Student: The target is a phospholipase from Actinopolyspora mortivallis: MSFGKRPHGRLRLTVLTTLCAALLGGTTTAQAATTGQDPRALTDHYLFEITLEEFVHVRSERPHRDELDWSSDACSYSPDEPLGYEFTASCQRHDFGYRNYKKQGRFTEQNRRAIDDNFRADMYSSCAGEALCERAADLYYLAVRQFGGQSRSTAEAVEKALSSAKDSVSD

The starting binder is a nanobody: EVQLVESGGGLVQTGGSLRLSCTASGSISRLAIMGWYRQVPGTQYELVAGIFGNGNTNYEDSVKGRFTISRDNAKNTLYLQMNSLKPEDTGMYYCAGLDRSFRPTSWGQGTQVTVSS

The two are predicted to dock like this:
Amino acid sequence: MSFGKRPHGRLRLTVLTTLCAALLGGTTTAQAATTGQDPRALTDHYLFEITLEEFVHVRSERPHRDELDWSSDACSYSPDEPLGYEFTASCQRHDFGYRNYKKQGRFTEQNRRAIDDNFRADMYSSCAGEALCERAADLYYLAVRQFGGQSRSTAEAVEKALSSAKDSVSD
Amino acid sequence: EVQLVESGGGLVQTGGSLRLSCTASGSISRLAIMGWYRQVPGTQYELVAGIFGNGNTNYEDSVKGRFTISRDNAKNTLYLQMNSLKPEDTGMYYCAGLDRSFRPTSWGQGTQVTVSS
Repeated sequence: MSFGKRPHGRLRLTVLTTLCAALLGGTTTAQAATTGQDPRALTDHYLFEITLEEFVHVRSERPHRDELDWSSDACSYSPDEPLGYEFTASCQRHDFGYRNYKKQGRFTEQNRRAIDDNFRADMYSSCAGEALCERAADLYYLAVRQFGGQSRSTAEAVEKALSSAKDSVSD
Repeated sequence: EVQLVESGGGLVQTGGSLRLSCTASGSISRLAIMGWYRQVPGTQYELVAGIFGNGNTNYEDSVKGRFTISRDNAKNTLYLQMNSLKPEDTGMYYCAGLDRSFRPTSWGQGTQVTVSS
């Protein structure tokens, strides 16, 4: 690391120095603590800043498991529903968002809305442009918008929405 | 599977109102979630409003306060009352639903809404 520098025409090679203290030795201190090791920053990175495919890969390794909750019960319980099967990864990331934001004491309605909007985008990415798939994704989104704040998981929110239908057997 | 047919679209001026209807070939009481979608040709479908079997509703921010979704199980019909219409509300409108067994309704032909300035 070439700090303590020479003023030559290398100004375009600049590390942000005001908030980027030296990473070697010293007090490893607030600068190191505010980078990618912060559980909140890691959560937001995995949740909002990488693709769903990249998330699946990261989740298979479960990094930082002492600090991050990787648990999930997905979102589909019907083995005969292709759309439910296609949304497993999306529901796993949605659960990751809910559970880690709860663990971190920042599960507000505003933040839940952001996690839910990301969930819809993730499901759309799984649909490859198929209109029926996107229609189903939007209905799953409505389920978590309505029931997610009172549910322990994506799967529970979806189940509450589906069970709200009138039981035709009682006719 | 339940078939849904959209109607009630038309041409209106900015600030006008329309009421869309979505009539089902069978009972809608078994549909856990129903919704209205819209599409400007060449774009993705946008969910504008949803309603659950227990009557709870949800709206996209761009239509909240202007649109009202409702369902009449006795008539097997879903409605979208659209007030204070804007040119950006122009599009083909579709309804859809999902039953308790995860079976979706099929797409209908939709109903065109055109809002002129």

Where do they meet?

Tutor: At a mostly helical target surface, where Leu139 and Leu142 lie among polar residues such as Arg135 and Gln146, with a loop around Asp80 alongside. Numbering is sequential along each chain. All structures and binding outcomes here are computed, not measured.

Student: With the starting binder as the reference, is there any penalty from phenylalanine 52 to tyrosine plus glycine 97 to valine?

Tutor: Yes, a large predicted one. Phe52 rests against target Leu142, Ala143 and Phe147, while Gly97 grazes target Leu139. The variant cannot be placed reliably. Either larger side chain might crowd the interface.

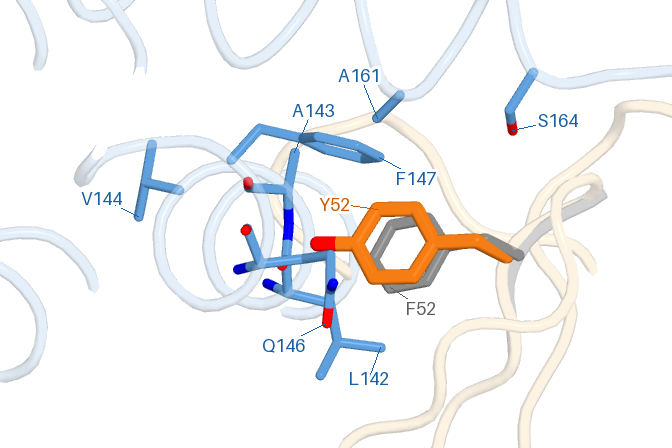
Phenylalanine 52 (gray) to tyrosine (orange), overlaid on the reference pose, with target Leu142, Gln146 and Phe147 in blue. Dashes in these pictures mark polar contacts in a single prediction; the text follows the consensus of the predictions, so the two can differ.

Student: How would serine 101 to arginine change engagement?

Tutor: Predicted engagement stays about the same. Serine skims target Glu81, and arginine only brushes target Asp80, Glu81 and Pro82, forming no salt bridge.

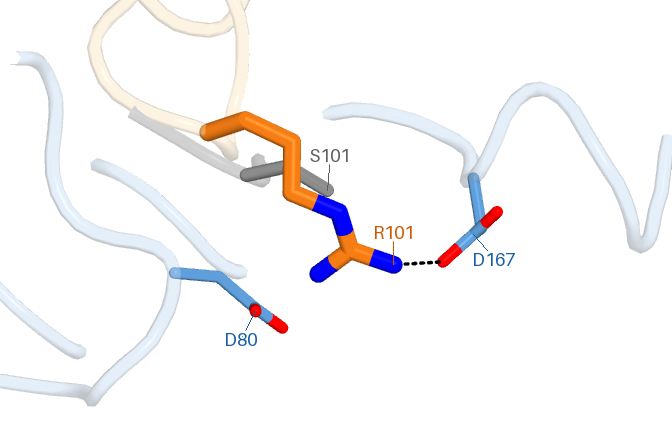
Serine 101 to arginine, with target Asp80 and Asp167.

Student: Glycine 53 to arginine with phenylalanine 102 to tryptophan: gain, loss, or wash?

Tutor: A predicted loss, with no trustworthy pose. Gly53's backbone hydrogen-bonds to target Ser164, and Phe102 meets target Tyr140 and Leu162. Either spot may lack room.

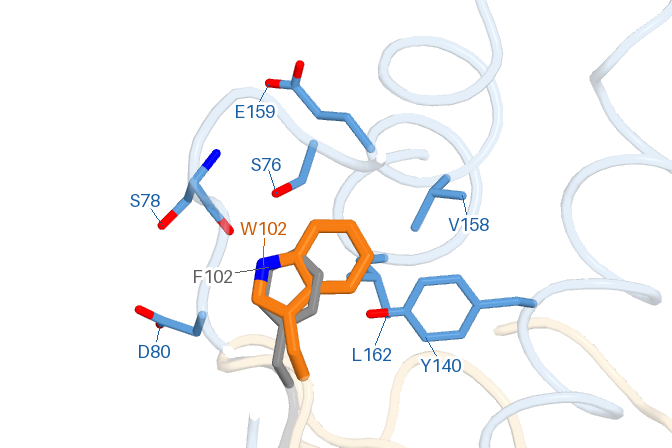
Phenylalanine 102 to tryptophan, with target Tyr140 and Leu162.

Student: Any penalty from arginine 30 to tyrosine plus isoleucine 33 to tyrosine?

Tutor: A heavy one is predicted. Arg30 contacts target Ser168, and Ile33 target Leu139. The new contacts are uncertain, though a ring at 33 may be too bulky.

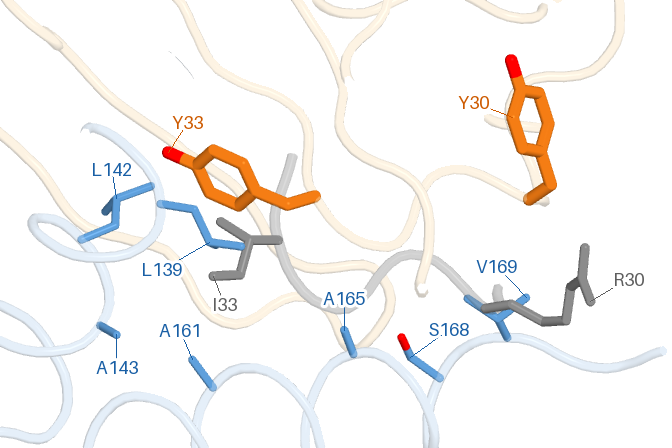
Arginine 30 and isoleucine 33 to tyrosine, with target Leu139 and Ser168.

Student: What does arginine 30 to lysine do to engagement?

Tutor: Little, as modelled. Lysine keeps the charge but leaves target Ser168 and just grazes Ala165, so the old contact seems dispensable.

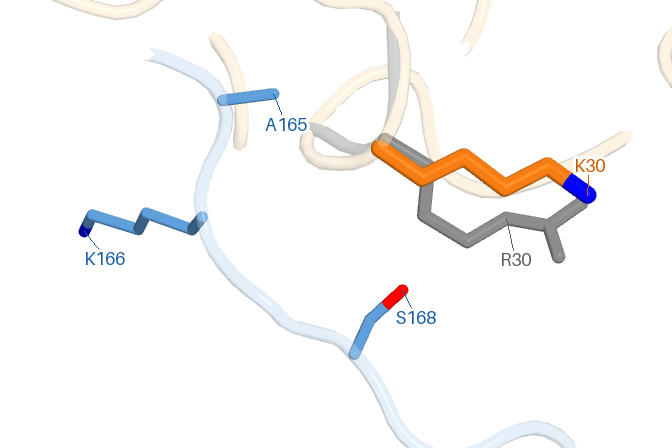
Arginine 30 to lysine, with target Ala165 and Ser168.

Student: Quick check on serine 29 to proline: gain, loss, or wash?

Tutor: A predicted wash. The backbone hydrogen bond to target Lys166 survives, and the ring's added packing there brings no evident benefit.

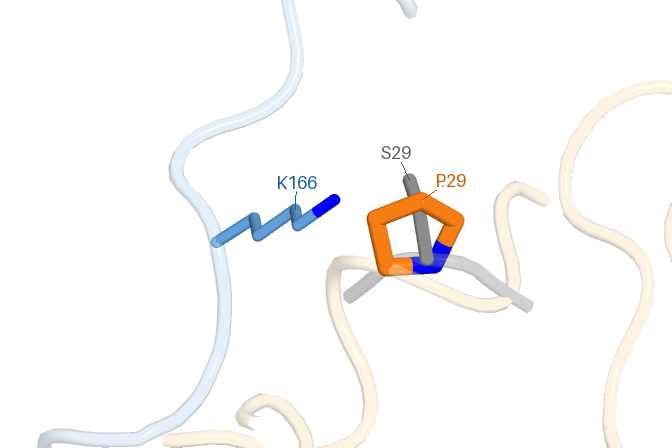
Serine 29 to proline, with target Lys166.

Student: Does glycine 97 to arginine cost anything?

Tutor: Yes, predicted binding falls sharply, and no reliable pose emerges. Glycine lies just beside target Leu139. This single mutation suggests there is little space for a side chain, consistent with the valine variant.

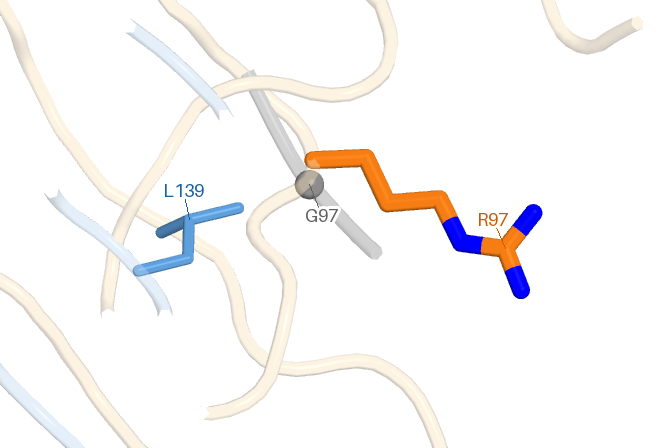
Glycine 97 to arginine, overlaid on the reference pose, with target Leu139.

Student: How would serine 29 to arginine plus phenylalanine 52 to tryptophan affect engagement?

Tutor: They greatly weaken it in the prediction, leaving the pose unresolved. Ser29 bonds to target Lys166 through its backbone, whereas Phe52's ring is nestled among target side chains. Crowding at 52 is plausible but unproven.

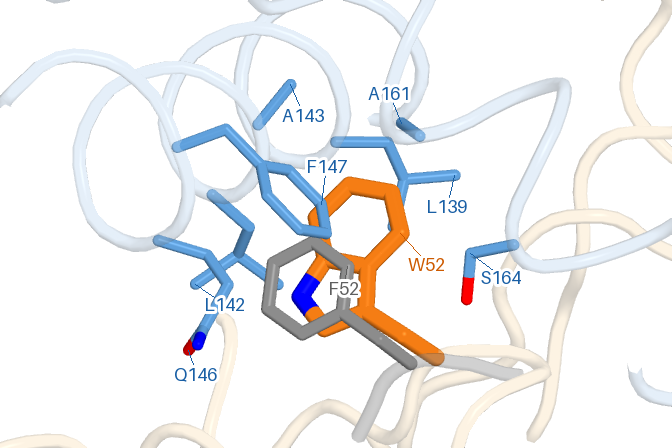
Phenylalanine 52 to tryptophan, with target Leu142, Gln146 and Phe147.

Student: Is alanine 32 to arginine with proline 104 to glutamate a gain, loss, or wash?

Tutor: A computed loss. Ala32 touches target Leu162, and Pro104 target Leu132. The variant's placement is uncertain, but charges probably suit those greasy neighbours poorly.

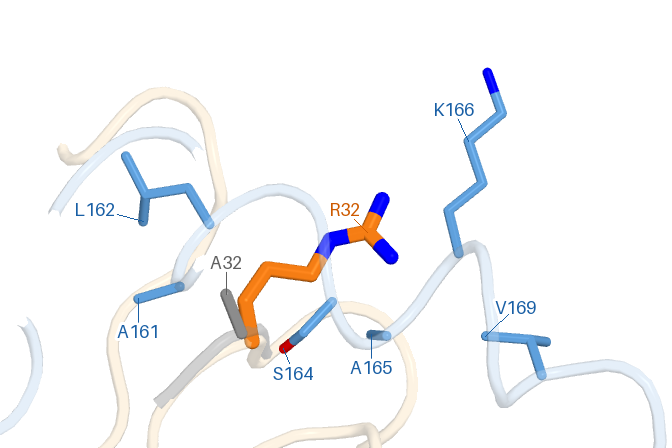
Alanine 32 to arginine, with target Leu162 and Ala165.

Student: Any penalty from alanine 96 to proline?

Tutor: None predicted, and no bonus either. Its contact with target Arg135 thins, and binder Thr105 loses its backbone hydrogen bond to that residue. The contacts don't explain the tolerance.

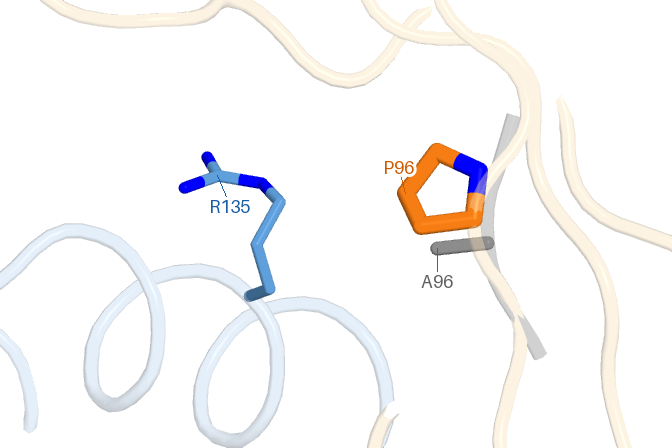
Alanine 96 to proline, with target Arg135.

Student: How does engagement respond to serine 101 to glycine plus serine 106 to asparagine?

Tutor: It is predicted to hold roughly steady. Position 101 still only skims the target loop, and 106 gives up a backbone hydrogen bond to target Arg135 without apparent cost.

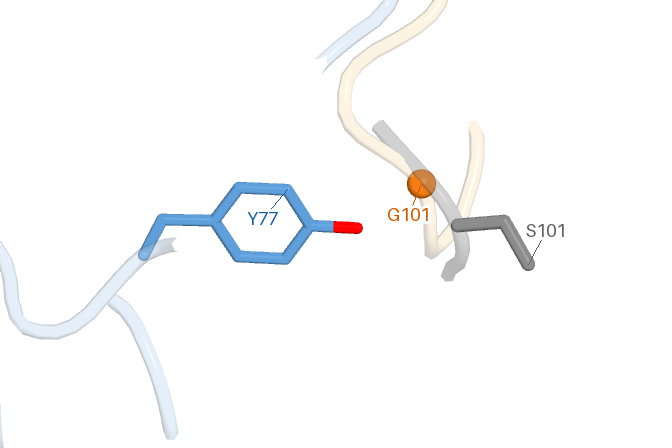
Serine 101 to glycine, with target Tyr77.

Student: Arginine 100 to lysine: gain, loss, or wash?

Tutor: A modelled wash. Lysine preserves the salt bridge to target Asp167 and the packing against Ala165. A new hydrogen bond to that alanine's backbone makes no clear difference.

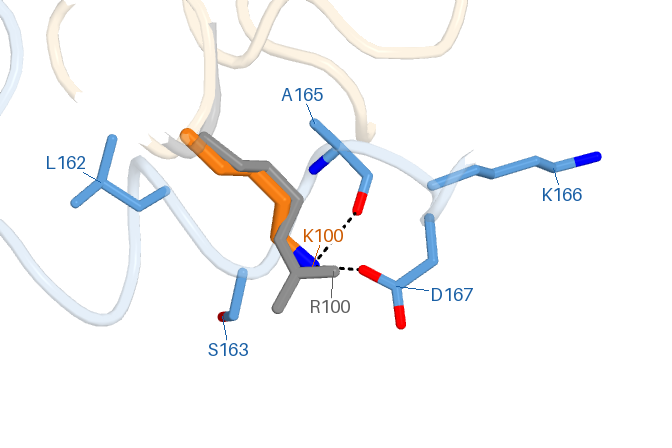
Arginine 100 to lysine, with target Ala165 and Asp167.

Student: Any penalty from isoleucine 33 to leucine plus asparagine 58 to tryptophan?

Tutor: None; it's a predicted bonus, and this becomes the reference. Leu33 keeps target Leu139 and adds Leu142, while Trp58 keeps target Leu142 and adds Tyr141. Broader hydrophobic contact probably helps, although binder Phe52 loses target Phe147. Neither mutation can be credited alone.

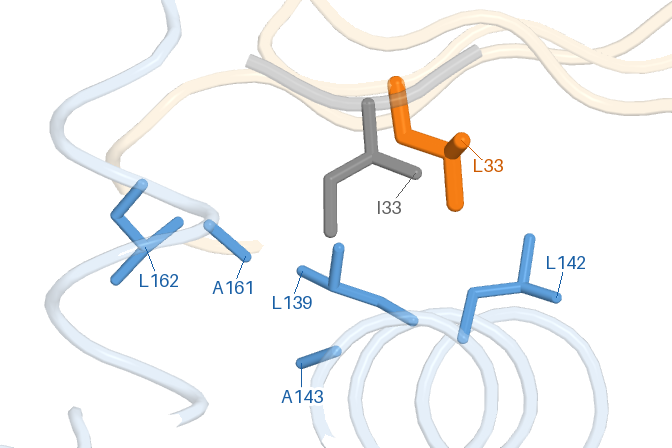
Isoleucine 33 to leucine, with target Leu139 and Leu142.

Student: How would serine 101 to arginine change engagement on this reference?

Tutor: It strengthens predicted engagement and is carried forward. Where serine grazes target Pro82, arginine forms a salt bridge with target Asp80. The same mutation is neutral in the starting binder, so the changes at 33 and 58 may shift the pose enough for the charges to pair.

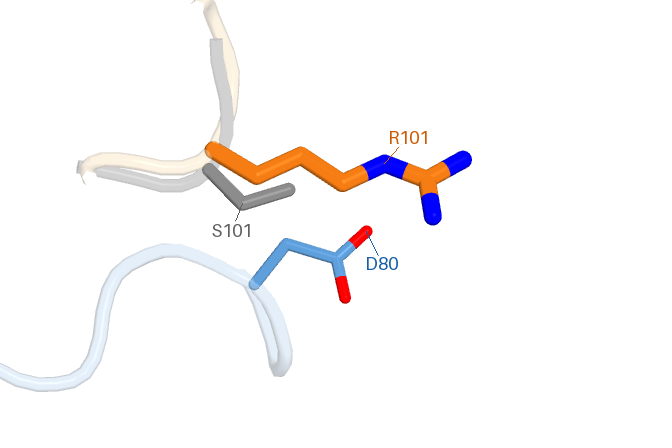
Serine 101 to arginine, with target Asp80.

Student: Asparagine 54 to aspartate with arginine 100 to phenylalanine: gain, loss, or wash?

Tutor: A large predicted loss. Binder positions 53 and 54 lose their backbone hydrogen bonds to target Ser164. Position 100 trades target Ala165 and the Asp167 salt bridge for Val169, and binder Arg101 loses its bridge too. The damage may reflect these combined losses.

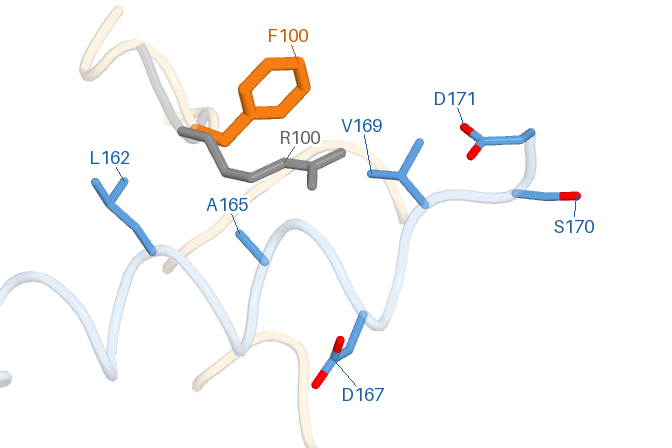
Arginine 100 to phenylalanine, with target Ala165, Asp167 and Val169.

Student: Is there a cost to asparagine 56 to tryptophan plus alanine 96 to glutamate?

Tutor: Yes, a predicted penalty. Trp56 still contacts target Gln146, and Glu96 turns a faint contact with target Arg135 into a salt bridge. The contacts leave this decline unexplained.

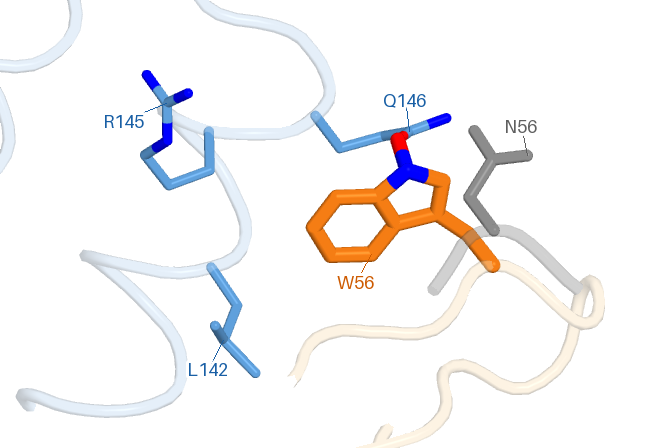
Asparagine 56 to tryptophan, with target Arg145 and Gln146.

Student: What happens to engagement with phenylalanine 52 to leucine plus arginine 100 to valine?

Tutor: It is predicted to strengthen, giving a new reference. Leu52 retains target Leu142 and Gln146 but not Ala161. Val100 forgoes the bridge to target Asp167 and lies against Ala165 and Lys166. Other contacts come and go: binder Ala32 moves from target Leu162 to Leu139, and binder Leu98 gains target Ala136. Together, the smaller side chains may let the surfaces settle better.

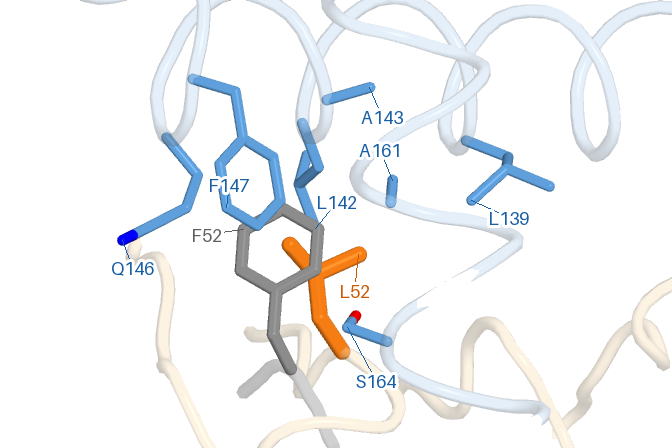
Phenylalanine 52 to leucine, with target Leu142 and Gln146.

Student: Arginine 103 to tyrosine: gain, loss, or wash?

Tutor: A predicted wash, so the reference stands. Tyrosine leans on target Pro82, which arginine only brushes, but binder Phe102 loses that contact, perhaps cancelling the benefit.

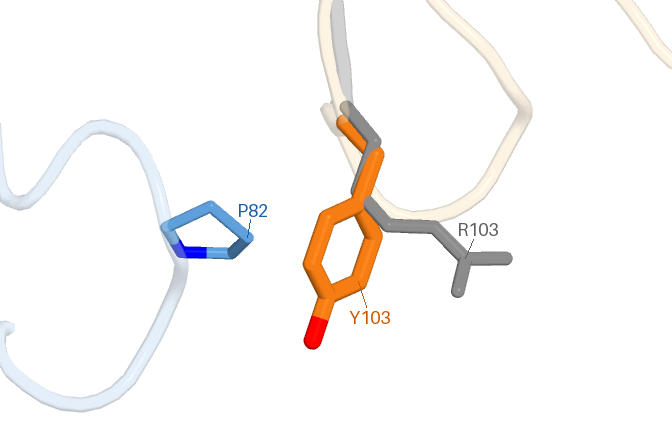
Arginine 103 to tyrosine, with target Pro82.

Student: Which design is best overall?

Tutor: The one carrying Leu33, Leu52, Trp58, Val100 and Arg101, with a confidently modelled interface and far better predicted binding than the start: EVQLVESGGGLVQTGGSLRLSCTASGSISRLALMGWYRQVPGTQYELVAGILGNGNTWYEDSVKGRFTISRDNAKNTLYLQMNSLKPEDTGMYYCAGLDVRFRPTSWGQGTQVTVSS

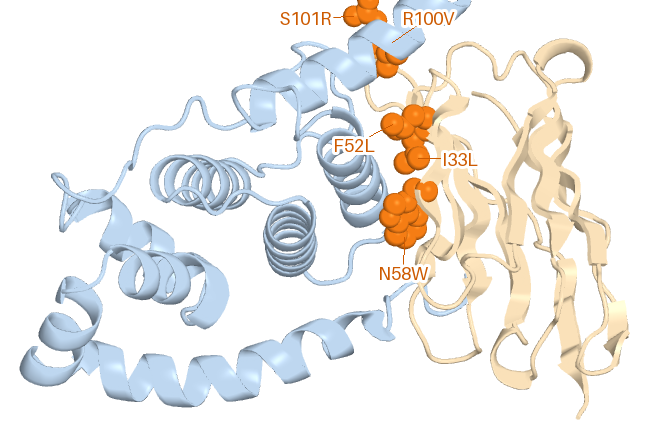
The final complex, with the target pale blue, the binder pale orange and mutated side chains as orange spheres.

Student: What does this target want from a binder?

Tutor: The predictions favor a fitted hydrophobic centre. Leucines at binder positions 33, 52 and 98 cover the target helix around Leu139 and Leu142. Aromatic rings suit 58, against target Tyr141, and 102, against target Tyr140.

Around that centre, they favor arginine at 101 for target Asp80 and backbone hydrogen bonds from Gly97 and Thr105 to target Arg135. Position 100 needs no charge, at least alongside Leu52.

They argue for keeping glycine at 97. More tentatively, since these mutations come in pairs, they disfavor larger rings at 52, a ring at 33 or 100, and charges at 32 or 104. An added salt bridge is no guarantee of improvement, and a neutral mutation can deserve another look once the interface changes.